# Mutating a nanobody against a putative Se/S carrier protein

Target, a putative Se/S carrier protein-like domain-containing protein from Syntrophomonadaceae: MDKSLFRTNDYCLFTFGSTSHALKAEAHLKRIGANFITIPTLREISASCGLSIKMYCDNREAYYCSIKENNILVDGVYHVTKRGNKLELQKIEGK

Starting nanobody (VHH): EVQLVESGGGLVQAGGSLRLSCVASGITSNLYAMAWYRQPPGNERDWVATILRDLTLYADSVKGRFTVSRDNAKNTLYLQMNSLEPEDTATYYCWDARKDIWGQGTLVTVSS

Backbone model:
Amino acid sequence: MDKSLFRTNDYCLFTFGSTSHALKAEAHLKRIGANFITIPTLREISASCGLSIKMYCDNREAYYCSIKENNILVDGVYHVTKRGNKLELQKIEGK
Amino acid sequence: EVQLVESGGGLVQAGGSLRLSCVASGITSNLYAMAWYRQPPGNERDWVATILRDLTLYADSVKGRFTVSRDNAKNTLYLQMNSLEPEDTATYYCWDARKDIWGQGTLVTVSS
């Protein structure tokens, strides 16, 4: 487990429209050795599925493309920055 | 029909090097998401390395010693293995993540 990813305050998320796609994405990312963790969807994000995938933002495009190539639908992609008790959330366009 | 064929395995002394190849044949597939796994004798298959277009990923046990690469013109995936250790002894398999297909494997034996 990458302890740095667990603790980072600057990261990217994939959100999903269904639990089925979230679980398929998790399984796929495990099989390719991706560096990610599954977390509860942030309450600040309106999403149908309560599971999200957290990763370093530098990896987001490669992981997104691999997931899409496997017919797994990602509902949203977000950049999250936490500063103390404040959370900054930006939806990434084009993805 | 798409097939994956590994080659390049063999017997090598500890500290030595080998390069494995995995050739994809049949209907041309995008080698976008390909991985190497290995199965040590009497054990389960363990993930070794993955290539996702331009991103490479490695298991902690092989970082700095193994390099995965791809030659799309030849539909070939490579695994360069340096500084081999007896614990690297295994049958090595390539895997196409999109099609979920495996090669037949190539045996690597690293002796003391």
């Amino acid at each position: 487990m990458d302890k740095s990813l667990f603790r980072t305050n600057d990261y990217c998320l994939f959100t999903f429209g269904s639990t089925s796609h979230a679980l398929k994405a998790e399984a796929h990312l495990k099989r390719i050795g991706a560096n990610f963790i599954t977390i509860p969807t942030l309450r600040e994000i309106s999403a149908s599925c309560g599971l999200s995938i957290k990763m370093y933002c530098d990896n987001r495009e490669a992981y997104y493309c691999s997931i899409k190539e496997n017919n797994i639908l990602v509902d949203g992609v977000y950049h999250v920055t936490k500063r103390g008790n404040k959370l900054e959330l930006q939806k990434i366009e084009g993805k | 029909e798409v097939q994956l064929v590994e080659s390049g395995g063999g017997l090598v002394q500890a500290g030595g090097s080998l390069r494995l190849s995995c050739v994809a044949s049949g209907i041309t597939s995008n080698l976008y998401a390909m991985a190497w796994y290995r199965q040590p004798p009497g054990n389960e298959r363990d993930w070794v390395a993955t290539i996702l277009r331009d991103l490479t990923l490695y298991a902690d046990s092989v970082k700095g010693r193994f390099t995965v690469s791809r030659d799309n013109a030849k539909n070939t995936l490579y695994l360069q293995m340096n500084s081999l250790e007896p614990e690297d002894t295994a049958t090595y398999y390539c895997w196409d993540a999109r099609k979920d297909i495996w090669g037949q494997g190539t045996l690597v034996t690293v002796s003391s």

The site was mostly helical, with target Arg31, Ile32 and the loop residue Gly33 on one side and target Ala62 to Glu69 on the other. Nanobody framework residues Tyr37 and Trp47 met the first patch, CDR1 met the second, and CDR2 and CDR3 reached both.

All structures and outcomes here were computed rather than measured. Numbering is sequential along each chain, with no antibody scheme. Mutations are always in the nanobody, and the partners they touch are the target's. Each mutant was built on the current lead, initially the starting sequence, and compared with it.

1. The mutations were Leu55 to Val and Asp100 to Leu. Leu55, in CDR2, lay against target Asn59, Ala62 and Tyr63, while Asp100, in CDR3, formed a salt bridge with Arg31. Predicted engagement was greatly reduced, and no reliable complex emerged. Leucine cannot form that bridge, but either mutation could have been responsible.

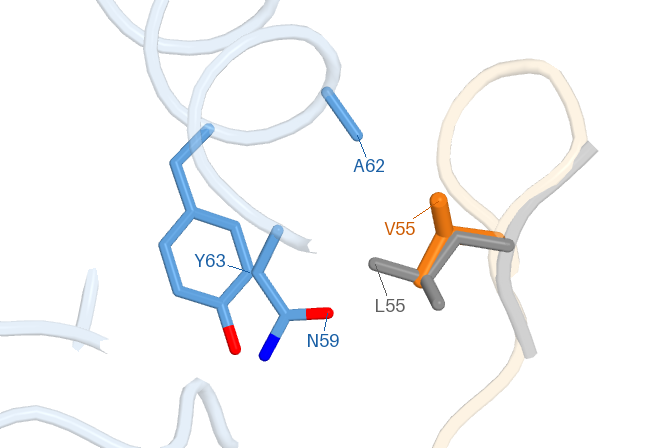
Leu55 to Val on the earlier pose near target Asn59, Ala62 and Tyr63, with the old side chain gray, the new one orange and target residues blue. The close-ups each come from a single predicted structure, whose polar contacts are dashed; the description keeps to bonds found in a majority of the models.

2. This mutant combined Tyr32 to Leu, Leu52 to Val and Leu55 to Arg. Tyr32, in CDR1, hydrogen-bonded to the target's Ala62 backbone and touched Cys65 and Ser66. Leu52, in CDR2, covered Ile32, Ala62 and Tyr63, sharing the last two with Leu55. Binding was predicted to be far looser, with no settled pose. Disturbing three contacts around Ala62 may have been too much.

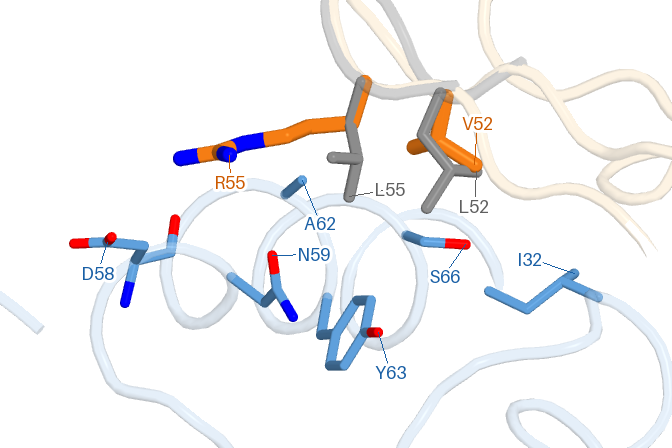
Leu52 to Val and Leu55 to Arg on the earlier pose, near target Ile32, Ala62 and Tyr63.

3. Next came Thr50 to Glu, Leu55 to Ile and Arg98 to Val. Thr50, in CDR2, touched target Ile32 and hydrogen-bonded to its backbone, Leu55 met the Ala62 patch, and Arg98, in CDR3, rested on Glu69. The combination seemed highly unfavorable to modelled binding, leaving the placement uncertain. A charge beside nonpolar Ile32 was one plausible culprit.

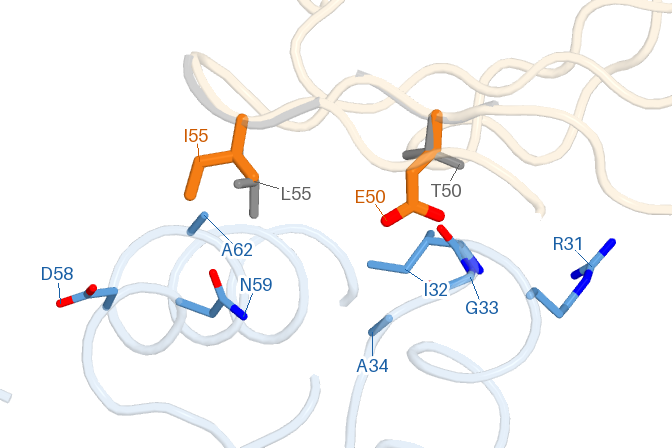
Thr50 to Glu and Leu55 to Ile on the earlier pose, near target Ile32, Gly33 and Ala62.

4. Leu57 to Ile was paired with Asp100 to Met. Leu57, in CDR2, only grazed target Ile32, Gly33, Ala34 and Tyr63, and Asp100 paired with Arg31. Expected affinity fell steeply, and no dependable pose remained to show why.

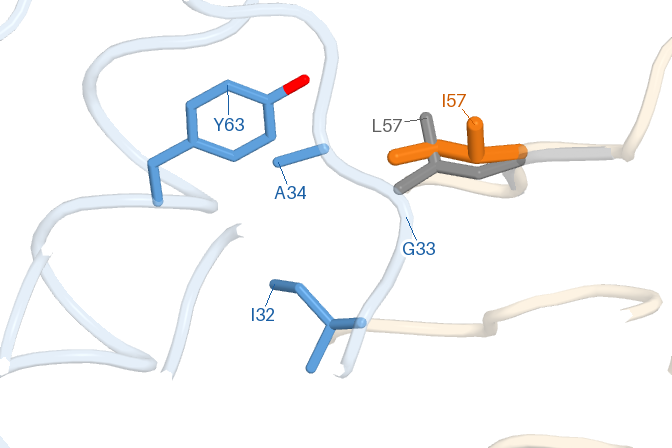
Leu57 to Ile on the earlier pose, near target Ile32, Gly33, Ala34 and Tyr63.

5. Leu57 to Asp and Arg98 to Gln altered the light contact near target Ile32 and the packing on Glu69. Predicted engagement dropped sharply, without a trustworthy complex. A carboxylate may have been costly beside that largely nonpolar patch, though it was not tested alone.

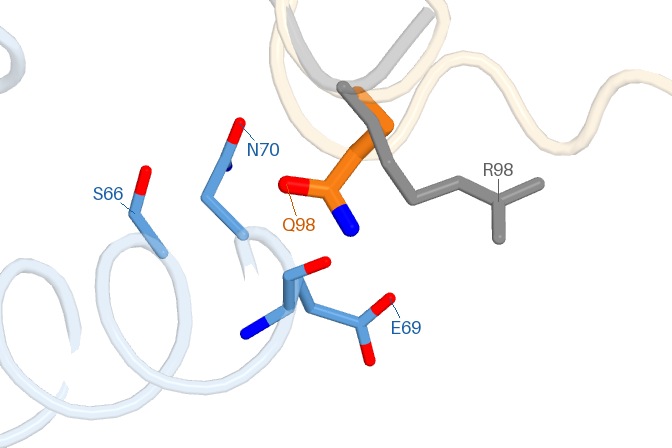
Arg98 to Gln on the earlier pose, near target Ser66, Glu69 and Asn70.

6. Ala97 to Val changed a CDR3 residue that brushed target His28, Ile32 and Asn70. Binding was predicted to be tighter, and this became the current lead. Val97 packed against Ile32, so its two extra methyl groups probably filled space beside that hydrophobic side chain.

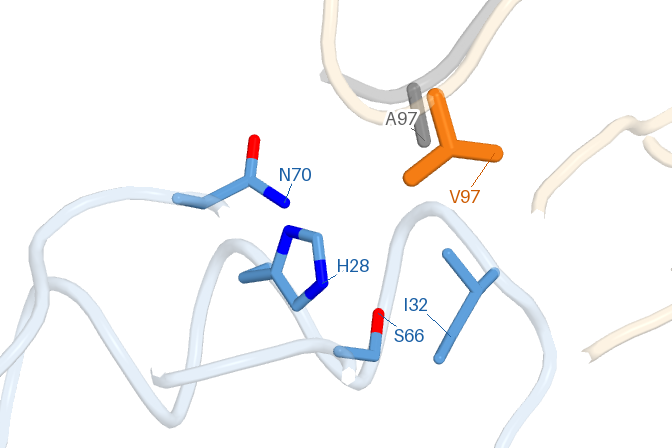
Ala97 to Val, with target His28, Ile32, Ser66 and Asn70.

7. Arg98 to Leu replaced the side chain lying on target Glu69. It seemed unfavorable to predicted binding and was not kept. Leu98 still touched Glu69, so the contacts offered no clear explanation.

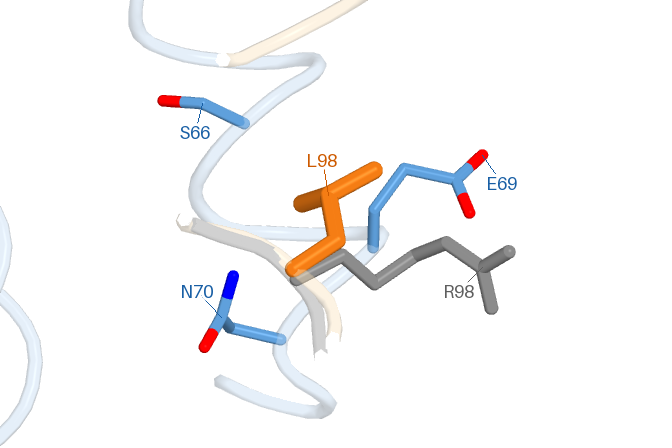
Arg98 to Leu, with target Ser66, Glu69 and Asn70.

8. This mutant carried Thr50 to Asn, Leu52 to Pro and Asp100 to Asn. Thr50 and Leu52 both touched target Ile32, Leu52 also met Ala62 and Ser66, and Asp100 held Arg31. Expected affinity fell a long way, and the nanobody docked differently. Asn50 moved to Glu61 and Ala62, Pro52 sat on Asn59 and Ala62, and Asn100 had no stable partner. CDR2 had apparently lost its grip on Ile32.

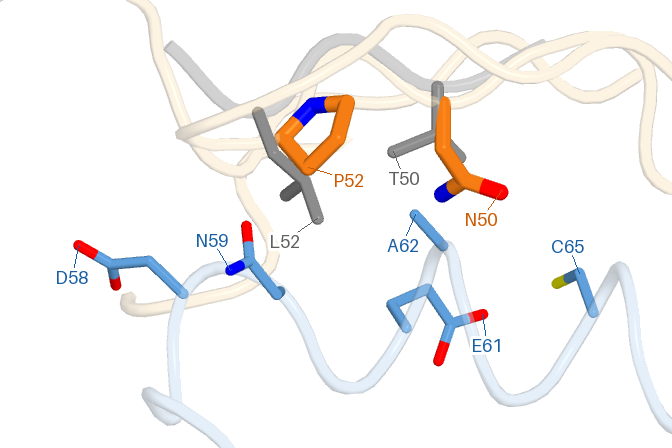
Leu52 to Pro and Thr50 to Asn, with the old binder laid onto the new pose near target Asn59, Glu61 and Ala62.

9. Leu55 to Val was tried alone, where leucine touched target Ala62 and Tyr63. Predicted engagement was reduced, so leucine stayed. Val55 reached only Ala62, and its branching next to the backbone may have suited this loop poorly.

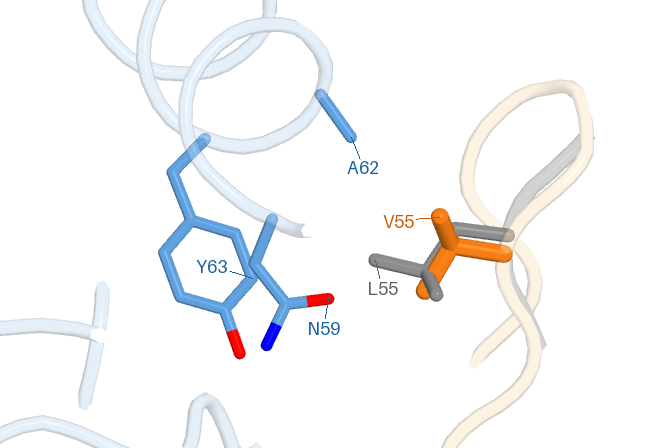
Leu55 to Val, with target Asn59, Ala62 and Tyr63.

10. Leu52 to Ile and Val97 to Asn changed two residues that packed against target Ile32. The model suggested much looser binding and gave no convincing pose. Reshaping one hydrophobic contact while making the other polar probably undermined that patch.

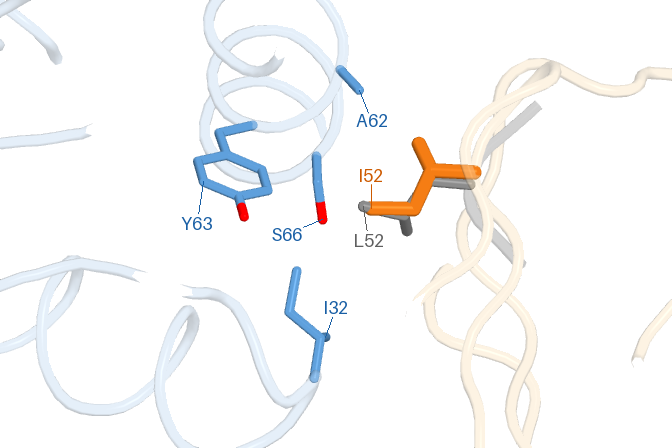
Leu52 to Ile, with target Ile32, Ala62, Tyr63 and Ser66.

11. Leu52 to Ile, Leu55 to Glu and Arg98 to Leu came together. The two leucines shared target Ala62, and Arg98 met Glu69. The set seemed strongly unfavorable to predicted binding, with the docking unresolved. Leu98 had already hurt alone, and the CDR2 mutations may have added to that.

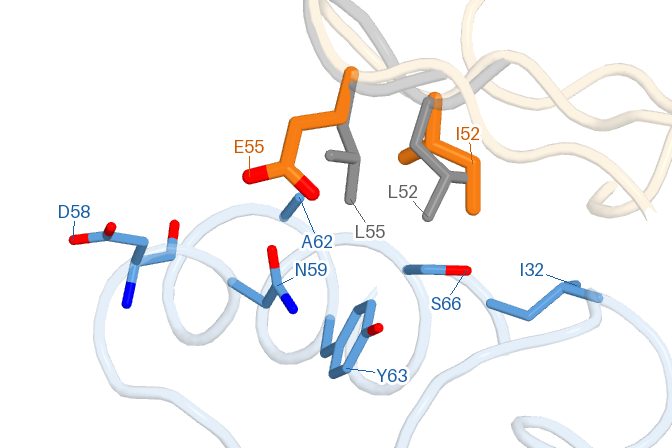
Leu52 to Ile and Leu55 to Glu on the earlier pose, near target Ile32, Ala62 and Tyr63.

12. Trp95 to Tyr swapped the CDR3 ring that lay against target Arg31 and Ile32. Expected affinity fell drastically, and no credible complex formed. Keeping an aromatic ring was not enough, perhaps because tyrosine's shape or polar hydroxyl fitted badly here.

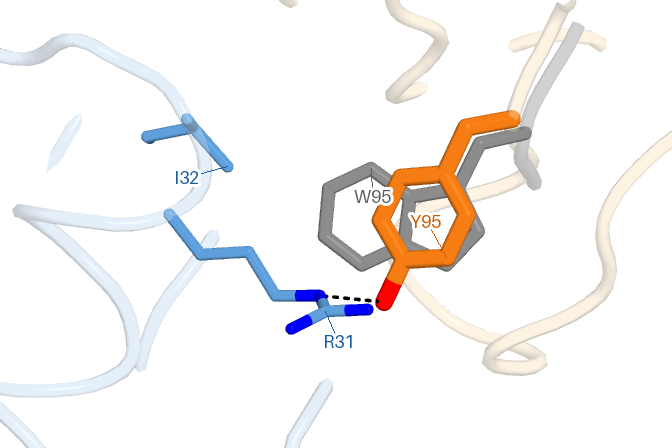
Trp95 to Tyr, with target Arg31 and Ile32.

13. The mutations were Ala33 to Asn, Arg98 to Ile and Asp100 to Asn. Ala33, in CDR1, had no lasting contact, Arg98 touched target Glu69, and Asp100 bridged to Arg31. Predicted engagement improved, and all three entered the current lead. Asn33 hydrogen-bonded to Ser66 and Glu69, while Ile98 packed on Glu69 and Asn70. Asn100 only skimmed Arg31, and Trp95 lost contact with Ile32. The gains along the helix plausibly outweighed the lost salt bridge, although no mutation could be credited individually.

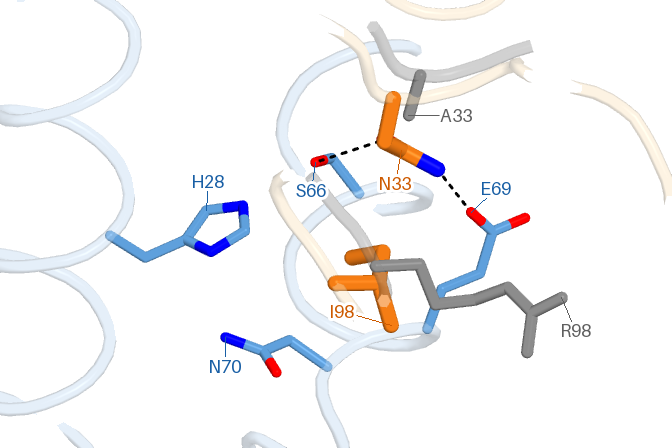
Arg98 to Ile and Ala33 to Asn, with target His28, Ser66, Glu69 and Asn70.

14. Leu55 to Ala trimmed the side chain touching target Ala62 and Tyr63. Predicted binding was about on par, and the current lead stood. Ala55 hardly reached Ala62 and Leu52 lost Tyr63, but Val97 gained contact with Arg31. Bulk at position 55 appeared dispensable in this background.

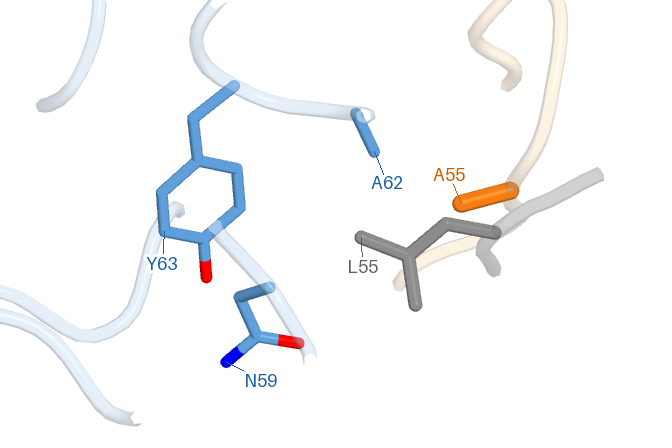
Leu55 to Ala, with target Asn59, Ala62 and Tyr63.

15. Leu52 to Gly removed a side chain spanning target Ile32, Ala62, Tyr63 and Ser66. This seemed very unfavorable to modelled binding. The pose shifted, leaving Gly52 faintly touching Asp58, Asn59 and Ala62. Leucine had probably anchored the nanobody across both patches, though glycine's flexibility could also have mattered.

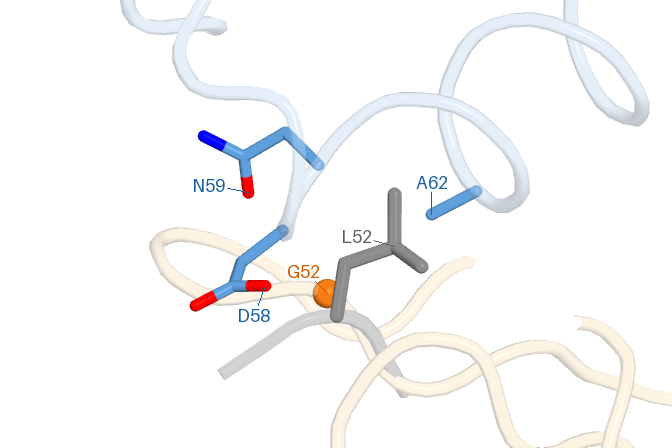
Leu52 to Gly, with the old binder laid onto the new pose near target Asp58, Asn59 and Ala62.

16. Leu55 to Ala was combined with Asn100 to Asp. Leu55 touched target Ala62 and Tyr63, and Asn100 skimmed Arg31. Expected affinity held roughly steady, so neither was adopted. Ala55 again made little contact, and Leu52 lost Tyr63. Asp100 did not recover its salt bridge, which may explain why restoring the charge added nothing evident.

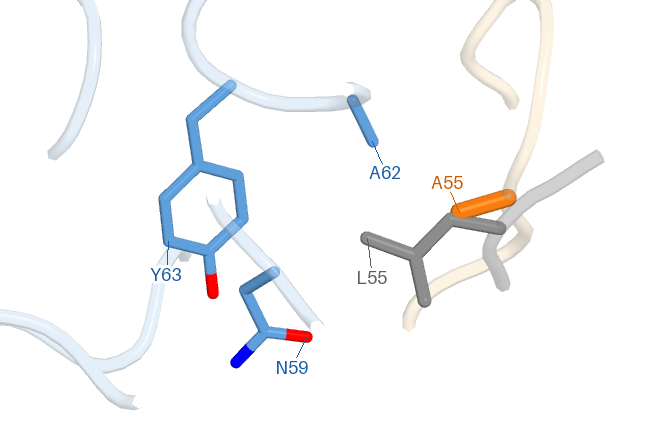
Leu55 to Ala, beside target Asn59, Ala62 and Tyr63.

17. Leu55 to Ala was combined with Trp95 to Leu. Leu55 touched target Ala62 and Tyr63, and Trp95 rested on Arg31. Predicted engagement improved, and both were kept. Leu95 retained Arg31, Leu57 now packed on Ile32, and Val97 gained His28 and a backbone hydrogen bond to Arg31. Ala55 just brushed Ala62, and Leu52 lost Tyr63. Since Ala55 alone had been neutral, the gain pointed to Leu95, at least alongside Ala55. The smaller nonpolar side chain may have let its neighbors settle closer.

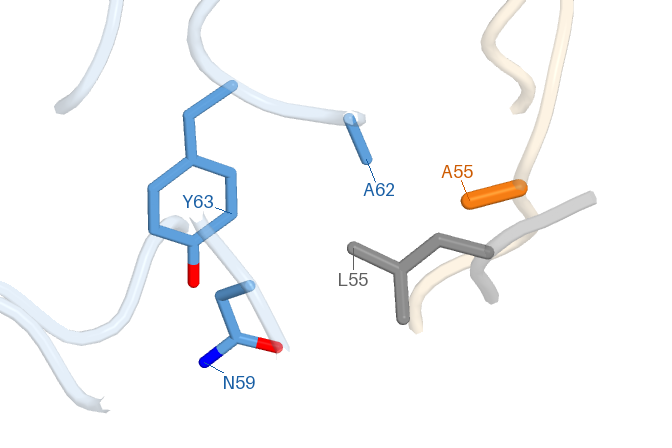
Leu55 to Ala, near target Asn59, Ala62 and Tyr63.

Mutant 17 was the best overall, with a confidently modelled interface and far better predicted binding than the start. It carried Ala33 to Asn, Leu55 to Ala, Trp95 to Leu, Ala97 to Val, Arg98 to Ile and Asp100 to Asn.

Final sequence: EVQLVESGGGLVQAGGSLRLSCVASGITSNLYNMAWYRQPPGNERDWVATILRDATLYADSVKGRFTVSRDNAKNTLYLQMNSLEPEDTATYYCLDVIKNIWGQGTLVTVSS

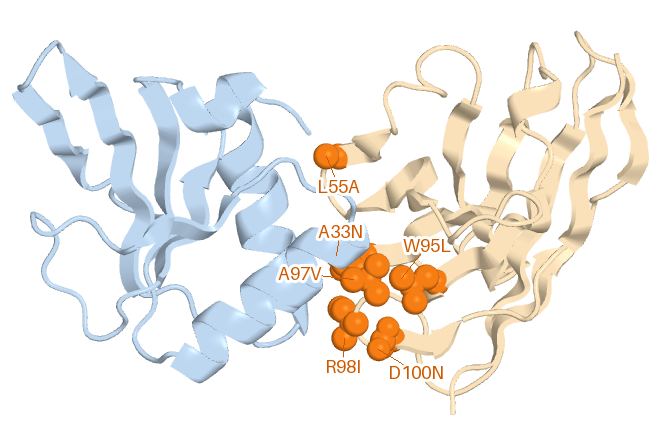
The final complex, with the target pale blue, the nanobody pale orange and side chains differing from the start as orange spheres.

The predictions favored surrounding target Ile32 with nanobody Trp47, Thr50, Leu52, Leu57 and Val97, while Tyr37, Trp47, Thr50 and Val97 hydrogen-bonded to target Arg31 or Ile32. Position 52 suited a leucine spanning both patches, 97 a compact hydrophobe, and 95 a modest aliphatic side chain against target Arg31. Around target Ser66, Glu69 and Asn70, the favored arrangement combined hydrogen bonds from nanobody Asn33, a salt bridge from Arg53 and packing from Ile98. By the end, neither bulk at 55 nor charge at 100 appeared necessary.

The predictions argued against Gly52, Val55, Tyr95 and Leu98 in the nanobody, each unfavorable on its own. They also discouraged new charges at 50, 55 or 57 and a polar residue at 97, though that evidence came only from combined mutations.